Mutations in a minibinder against an Imm33 immunity protein

The target, an Imm33 domain-containing immunity protein from an uncultured Capnocytophaga species, had the sequence: MTNSICEAFHSAYVPIEENAPVICIGSLSEAPIYGSKITDWDENGEEFSIWYLTFGEEVAEETPEEVLTVTELLQQRPILSDFLHLEADFCFIIEADGSYDVFKDS

The starting binder, a helical protein of 66 residues, was: QRSEEAEESARRIREMLVPVREAVRVMDEESARRFLERLLEENEASSAEAPFLRNEFKMRMRRRRR

The two are predicted to dock like this:
Amino acid sequence: MTNSICEAFHSAYVPIEENAPVICIGSLSEAPIYGSKITDWDENGEEFSIWYLTFGEEVAEETPEEVLTVTELLQQRPILSDFLHLEADFCFIIEADGSYDVFKDS
Amino acid sequence: QRSEEAEESARRIREMLVPVREAVRVMDEESARRFLERLLEENEASSAEAPFLRNEFKMRMRRRRR
Repeated sequence: MTNSICEAFHSAYVPIEENAPVICIGSLSEAPIYGSKITDWDENGEEFSIWYLTFGEEVAEETPEEVLTVTELLQQRPILSDFLHLEADFCFIIEADGSYDVFKDS
Repeated sequence: QRSEEAEESARRIREMLVPVREAVRVMDEESARRFLERLLEENEASSAEAPFLRNEFKMRMRRRRR
């Protein structure tokens, strides 16, 4: 399975679970949206990848982070549905007007 | 439960992101990159934190260039 973002930027299509956690920093209504797919390790040393998203140009010091499921996140920001299927090491920027940029680290 | 570890890591990331954003705003790219690496070293950024902050730096610097 593919989608236009994965195809356009030469990413394999990665299925994601509706319950998958996404780390969100900032107010979900803000723009730009900055996304980065980061490799992390659990308590058992097993490798996994997780999306880190930051919202807005200014990062307020008092805004708490939230861990949302993919389903919860997409209910609030459905534009993200095309981007979360990118493979590890991809980053994206989505502007308030819906324009975007996608790149892989390096 | 598991979110507690993720929330703690995200909190440290948020704290480091503030000075990174400021460096991207006010410094030339080379100076900002050196600032980022010093910040990561001084805070003993973890194997998850460092790649995230480097990616944030790249994304924000890429946006700034436009």

The site was largely a face of β-strands. Binder helix 1 lay against target I25, Y52, V59 and E65, while helix 3 crossed target Y34, I38, C91, I93 and F103. Acidic target residues, including E57, E95, D101 and D105, bordered the site. All structures and binding outcomes here were computed predictions, not measurements. Each trial mutated the current lead, initially the starting binder.

In trial 1, A6M and L17A likely made the binder much looser, and the model could not place it reliably. Both lay in helix 1, where A6 had grazed target I23 and V67, and L17 had rested on target V59. Shortening the leucine may have removed hydrophobic support, but neither mutation was tested alone.

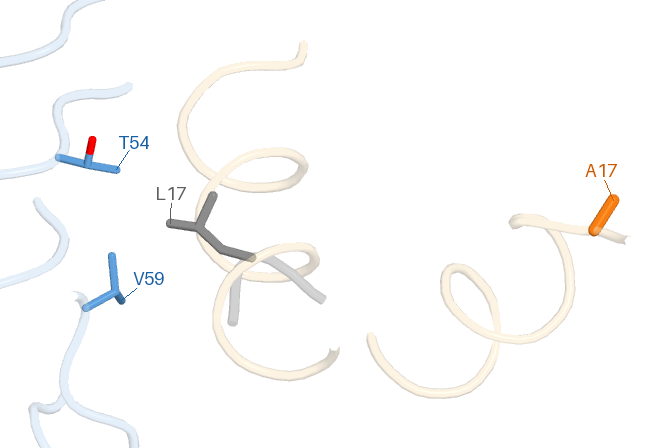
L17A overlaid on the earlier pose near target T54 and V59, with the old side chain gray, the new one orange and target residues blue. Throughout, dashed lines are the polar contacts of just the one model drawn; the text goes by what most predictions agree on, which may be fewer bonds.

Once R14L and R60N were introduced in trial 2, predicted binding became far weaker, with no dependable pose. R14 in helix 1 had formed a salt bridge with target E65. R60 in helix 3 had paired with target E57 and hydrogen-bonded to the nearby backbone. Neither neutral replacement could supply a salt bridge, a plausible reason for the loss.

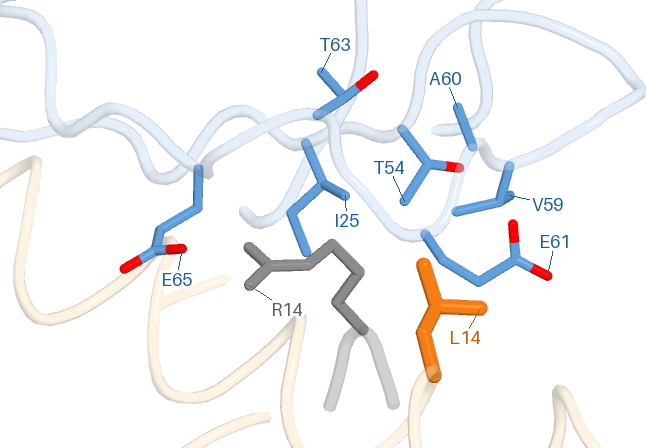
R14L overlaid on the earlier pose near target I25, T63 and E65.

Trial 3 combined E7R, R14Y, P51I and E56H, which probably left the binder holding the target much less tightly. Binder E7 and P51 had made only glancing contacts, but R14 had paired with target E65 and binder E56 had hydrogen-bonded to target T54. With four changes and an uncertain pose, the cause remained open.

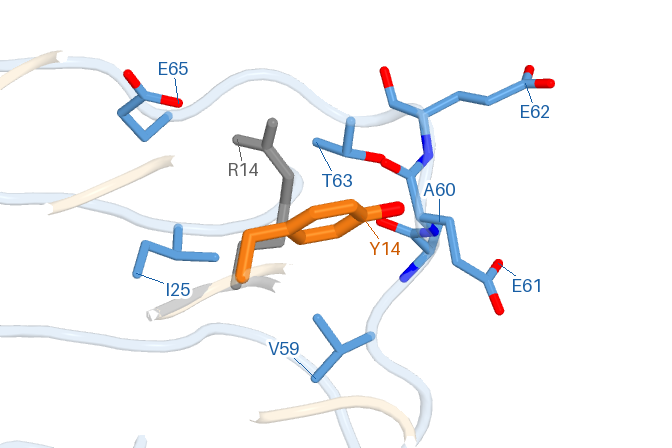
R14Y overlaid on the earlier pose near target I25, E61 and E65.

In trial 4, P51R seemed highly favorable to predicted binding, and the variant became the current lead. The proline in helix 3 had only brushed target I38, whereas arginine lay against it and hydrogen-bonded to the backbone of target T39. Helix 1 also gained contacts with target V59, E65 and V67. Arginine's reach and positive charge plausibly suited this acidic edge, and removing proline may have steadied the helix.

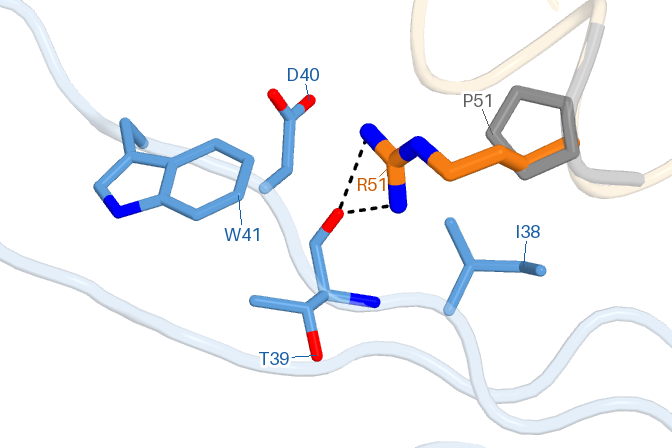
P51R beside target I38, T39 and D40.

Trial 5 introduced E7S and A10V into helix 1, and predicted affinity fell sharply. Binder E7 had leaned on target V67, and A10 on target E65. No reliable pose emerged to show what replaced these contacts, though both new residues favor helices less than the originals.

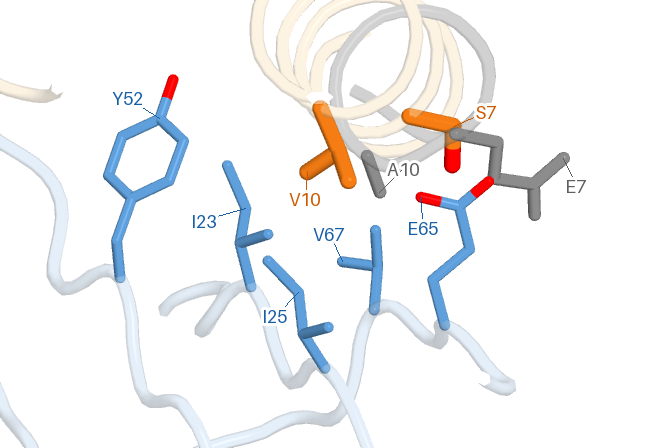
A10V and E7S near target I23, E65 and V67.

For R14P, in trial 6, the prediction was much worse binding, without a settled pose. In the current lead, R14 lay on target I25, paired with target E65 and hydrogen-bonded to the backbone of target A60, E61 and T63. Proline could not reproduce that polar network and probably also distorted helix 1.

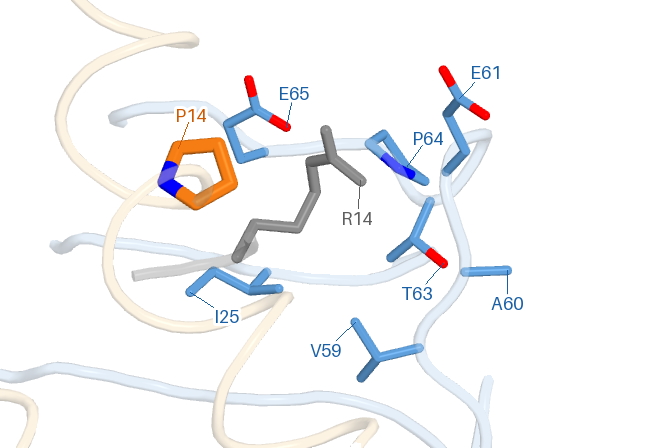
R14P overlaid on the earlier pose near target A60, E61, T63 and E65.

In trial 7, E5A, V26E, E56M and M59I likely made a much looser binder, modelled in a different pose. Binder positions 5 and 26 had no lasting target contact before or after. M59 had nestled among target Y34, G35, C91, I93 and F103, but I59 met target S36, Y52 and T54 instead. M56 exchanged the hydrogen bond to target T54 for contact with target Y34 and C91. Helix 3 had apparently slipped across the strands.

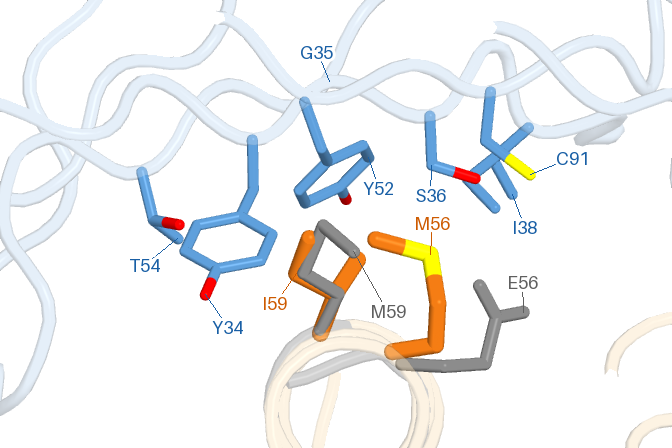
M59I and E56M near target Y34, T54 and C91, with the old binder overlaid on the new pose.

With S47R introduced in trial 8, the binder became far weaker in the prediction and could not be placed with confidence. S47, in helix 3, had made no persistent contact with the target, so the contacts did not explain the result.

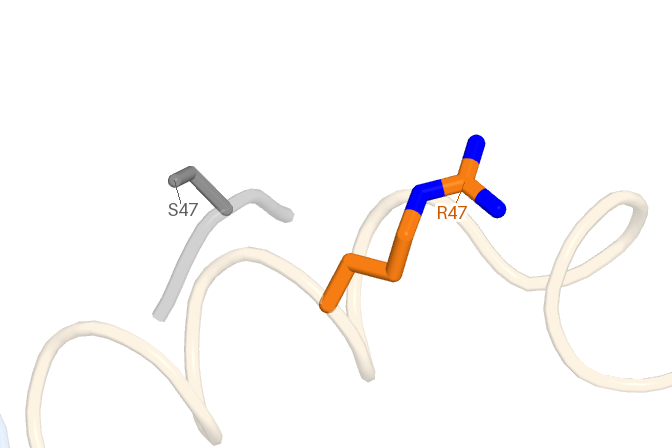
S47R overlaid on the earlier pose, with no target residue close enough to draw.

Trial 9 brought E7Y, A48M, K58R and M59R, which probably left binding much looser and gave no trustworthy pose. Binder E7 had touched target V67, A48 had touched target D40, and K58 had paired with target D105. Putting a charge into the hydrophobic patch around M59 was a plausible liability, although it was not isolated.

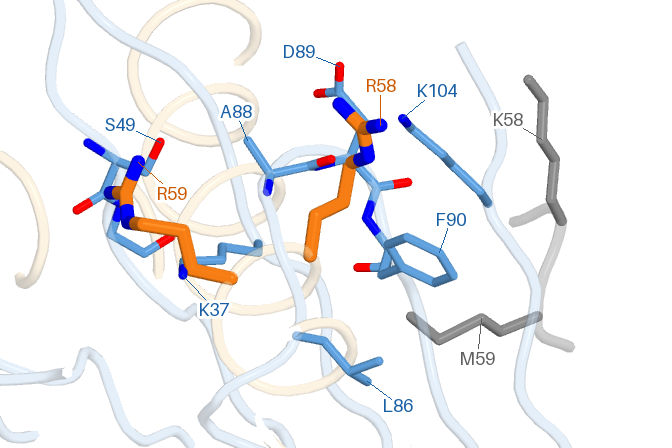
M59R and K58R overlaid on the earlier pose, with target K37, D89 and K104 among the residues drawn.

In trial 10, R60I appeared strongly unfavorable to predicted binding, leaving the pose unresolved. R60 had rested on target Y34, paired with target E57 and hydrogen-bonded to the backbone of target G56 and E57. A short, branched hydrocarbon could make none of those polar contacts, and this lead apparently had nothing to compensate.

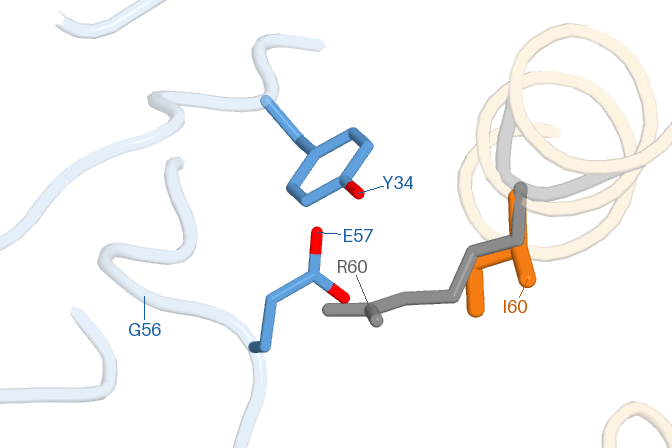
R60I overlaid on the earlier pose near target Y34, G56 and E57.

Trial 11 applied R11E, R14I, V18T and R62L, and modelled affinity dropped steeply. I14 still touched target I25 and E65 but lost the salt bridge and backbone hydrogen bonds. L62 likewise kept target F103 but lost the bridge to target D101. Binder E11 no longer contacted target E65, and T18 only skimmed target V59 and A60. Removing three arginines probably suited this acidic surface poorly.

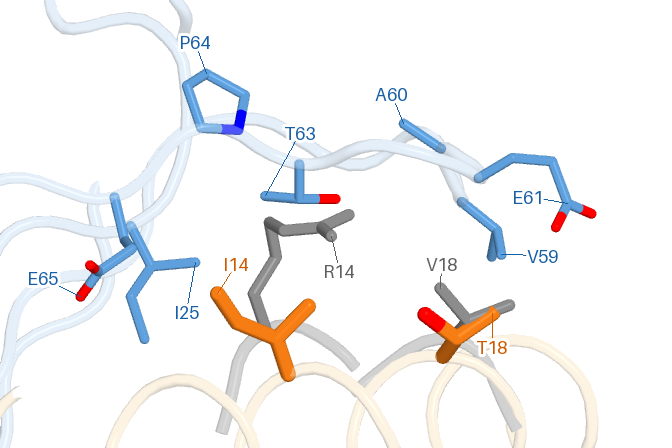
R14I and V18T near target I25, V59, A60 and E65.

For R21Y and F52Y, in trial 12, the prediction was better binding, and both were carried into the current lead. Binder Y52 kept the phenylalanine's contacts with target S36, I38 and Y52 and added a hydrogen bond to target T54. Y21 gave up arginine's backbone hydrogen bonds to lie along target E57, E58 and V59. Binder S9 also gained a hydrogen bond to target Y52. The added hydroxyl at position 52 may have helped, but the two mutations were not separated.

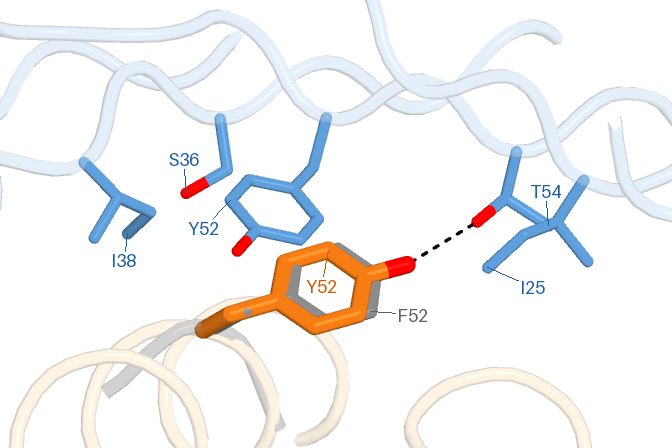
F52Y among target S36, I38, Y52 and T54.

In trial 13, S9W, R14H, L17Y and R62M likely loosened the binder greatly. W9 traded a hydrogen bond for packing against target I23 and Y52. H14 hydrogen-bonded to target E65 in place of a salt bridge, and M62 lost the bridge to target D101. Binder positions 13, 14 and 17 all lost contact with target I25, suggesting that the bulky new rings had unseated helix 1.

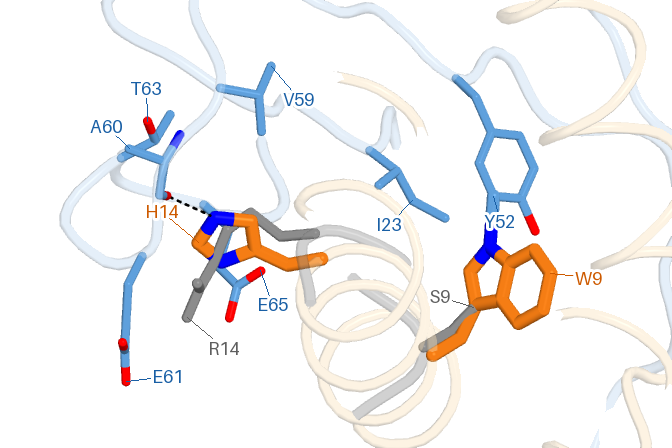
R14H and S9W near target I23, Y52, A60 and E65.

Once S47R and M59I were introduced in trial 14, the binder was predicted to be much weaker, with no convincing pose. Branched isoleucine may have fitted poorly where M59 had lain among target Y34, C91, I93 and F103. However, S47R had been damaging alone, despite lying outside the interface, so M59I could not be blamed separately.

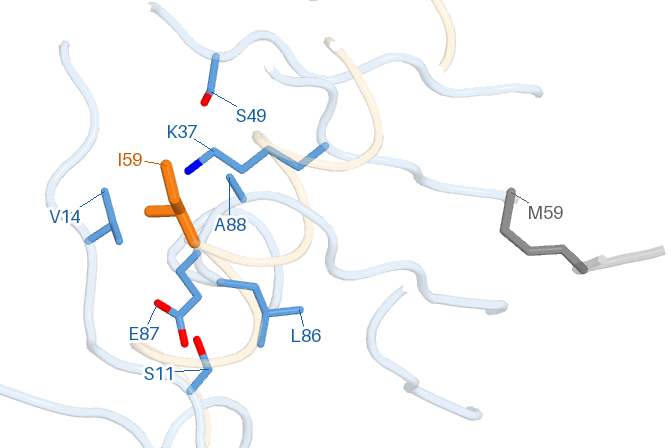
M59I overlaid on the earlier pose, with target K37, S49 and L86 among the residues drawn.

Trial 15 combined A6L, Y21Q, E56W and R60Y, which probably left the binder gripping more tightly in the model, and all four entered the current lead. L6 extended alanine's contact with target V67 to target P21, I23 and I50. Q21 hydrogen-bonded to the backbone of target E57 and V59, where tyrosine had only packed. W56 replaced a hydrogen bond to target T54 with packing on that residue and target Y34. Y60 lost arginine's backbone hydrogen bond and scarcely reached target Y34. The gains elsewhere may explain why R60 could now be spared.

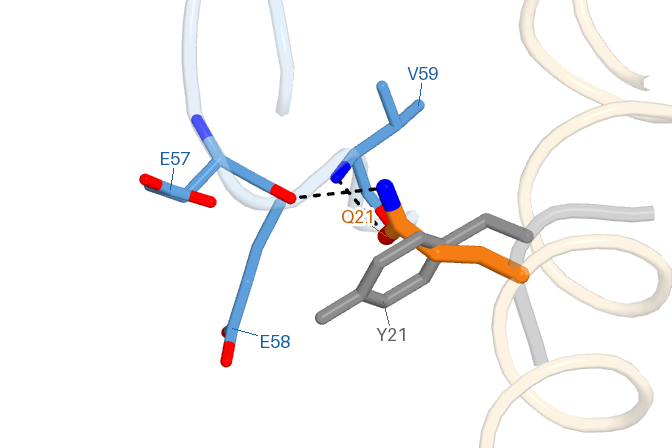
Y21Q beside target E57, E58 and V59.

In trial 16, R51K seemed of little consequence for predicted binding, and the lead kept its arginine. R51 by now formed salt bridges with target D89 and D105. Lysine retained the latter and the contact with target I38, suggesting that either long, positive side chain would serve.

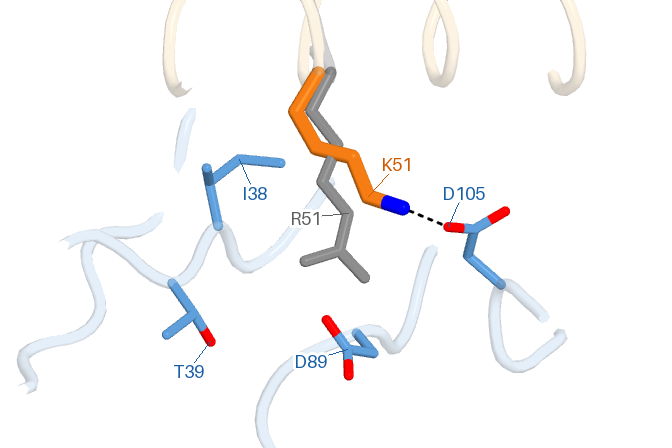
R51K near target I38, D89 and D105.

Trial 17 introduced W56V and M59W, and predicted affinity held roughly steady, so the lead was unchanged. V56 lost tryptophan's contacts with target Y34 and T54. W59 kept most of methionine's partners, including target Y34, and also reached target F92 and D101. The larger side chain at 59 may have offset the smaller one at 56.

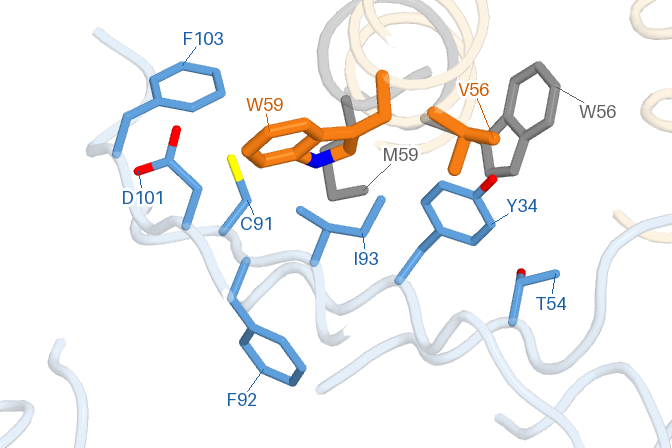
M59W and W56V near target Y34, T54, I93 and F103.

For A10M, R25E, Y60N and R62F, in trial 18, the prediction was far worse binding. M10 reached beyond target E65 to target I23, I25, E66 and V67, but binder L6, E7 and R11 lost contacts, perhaps through crowding. N60 gained a hydrogen bond to target Y34. Binder E25 brought a like charge near target E58, and F62 lost arginine's hold on both target D101 and F103. These costs apparently outweighed the new contacts.

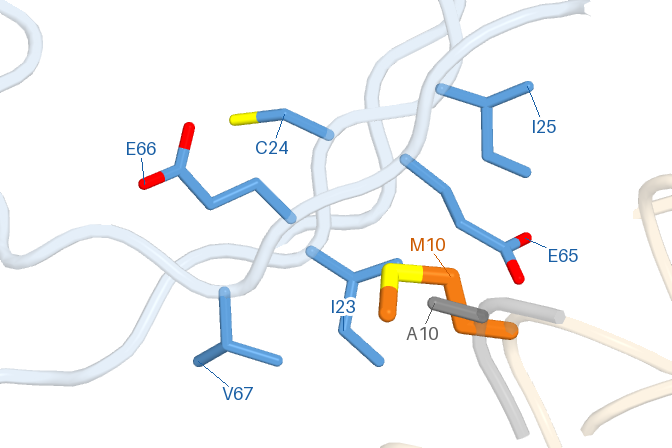
A10M among target I23, I25, E65 and V67.

The best design was that of trial 15, carrying A6L, R21Q, P51R, F52Y, E56W and R60Y. It had a confidently modelled interface and was predicted to bind far better than the start. Its sequence was: QRSEELEESARRIREMLVPVQEAVRVMDEESARRFLERLLEENEASSAEARYLRNWFKMYMRRRRR

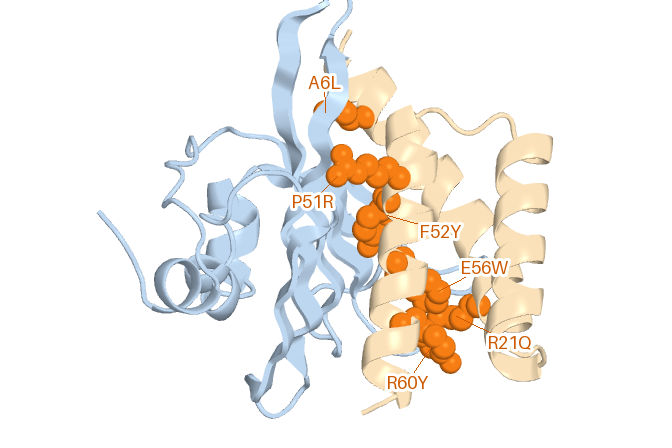
The final complex, with the target pale blue, the binder pale orange and side chains that differ from the start as orange spheres.

The predictions favored hydrophobic packing on the target's strands, flanked by positive charges. On binder helix 1, this meant leucine at 6 against target I23 and V67, a small residue at 10, and I13, L17 and V18 over target I25 and V59. Binder R14 and Q21 hydrogen-bonded to the target's loop backbone, and R14 also paired with target E65. On helix 3, the predictions favored arginine or lysine at 51, tyrosine at 52 beside target T54, and tryptophan at 56 with methionine at 59 over target Y34 and its hydrophobic neighbors. Valine at 56 with tryptophan at 59 did about as well. Binder K58, R62 and R63 met target D105, D101 and E95, respectively.

Predicted binding fell in every variant that replaced binder R14 or R62, enlarged A10, or put isoleucine or arginine at 59, although of these only R14P was tested alone. The predictions also argued against S47R, against acidic side chains near the target's glutamates, and against removing R60 without compensating contacts.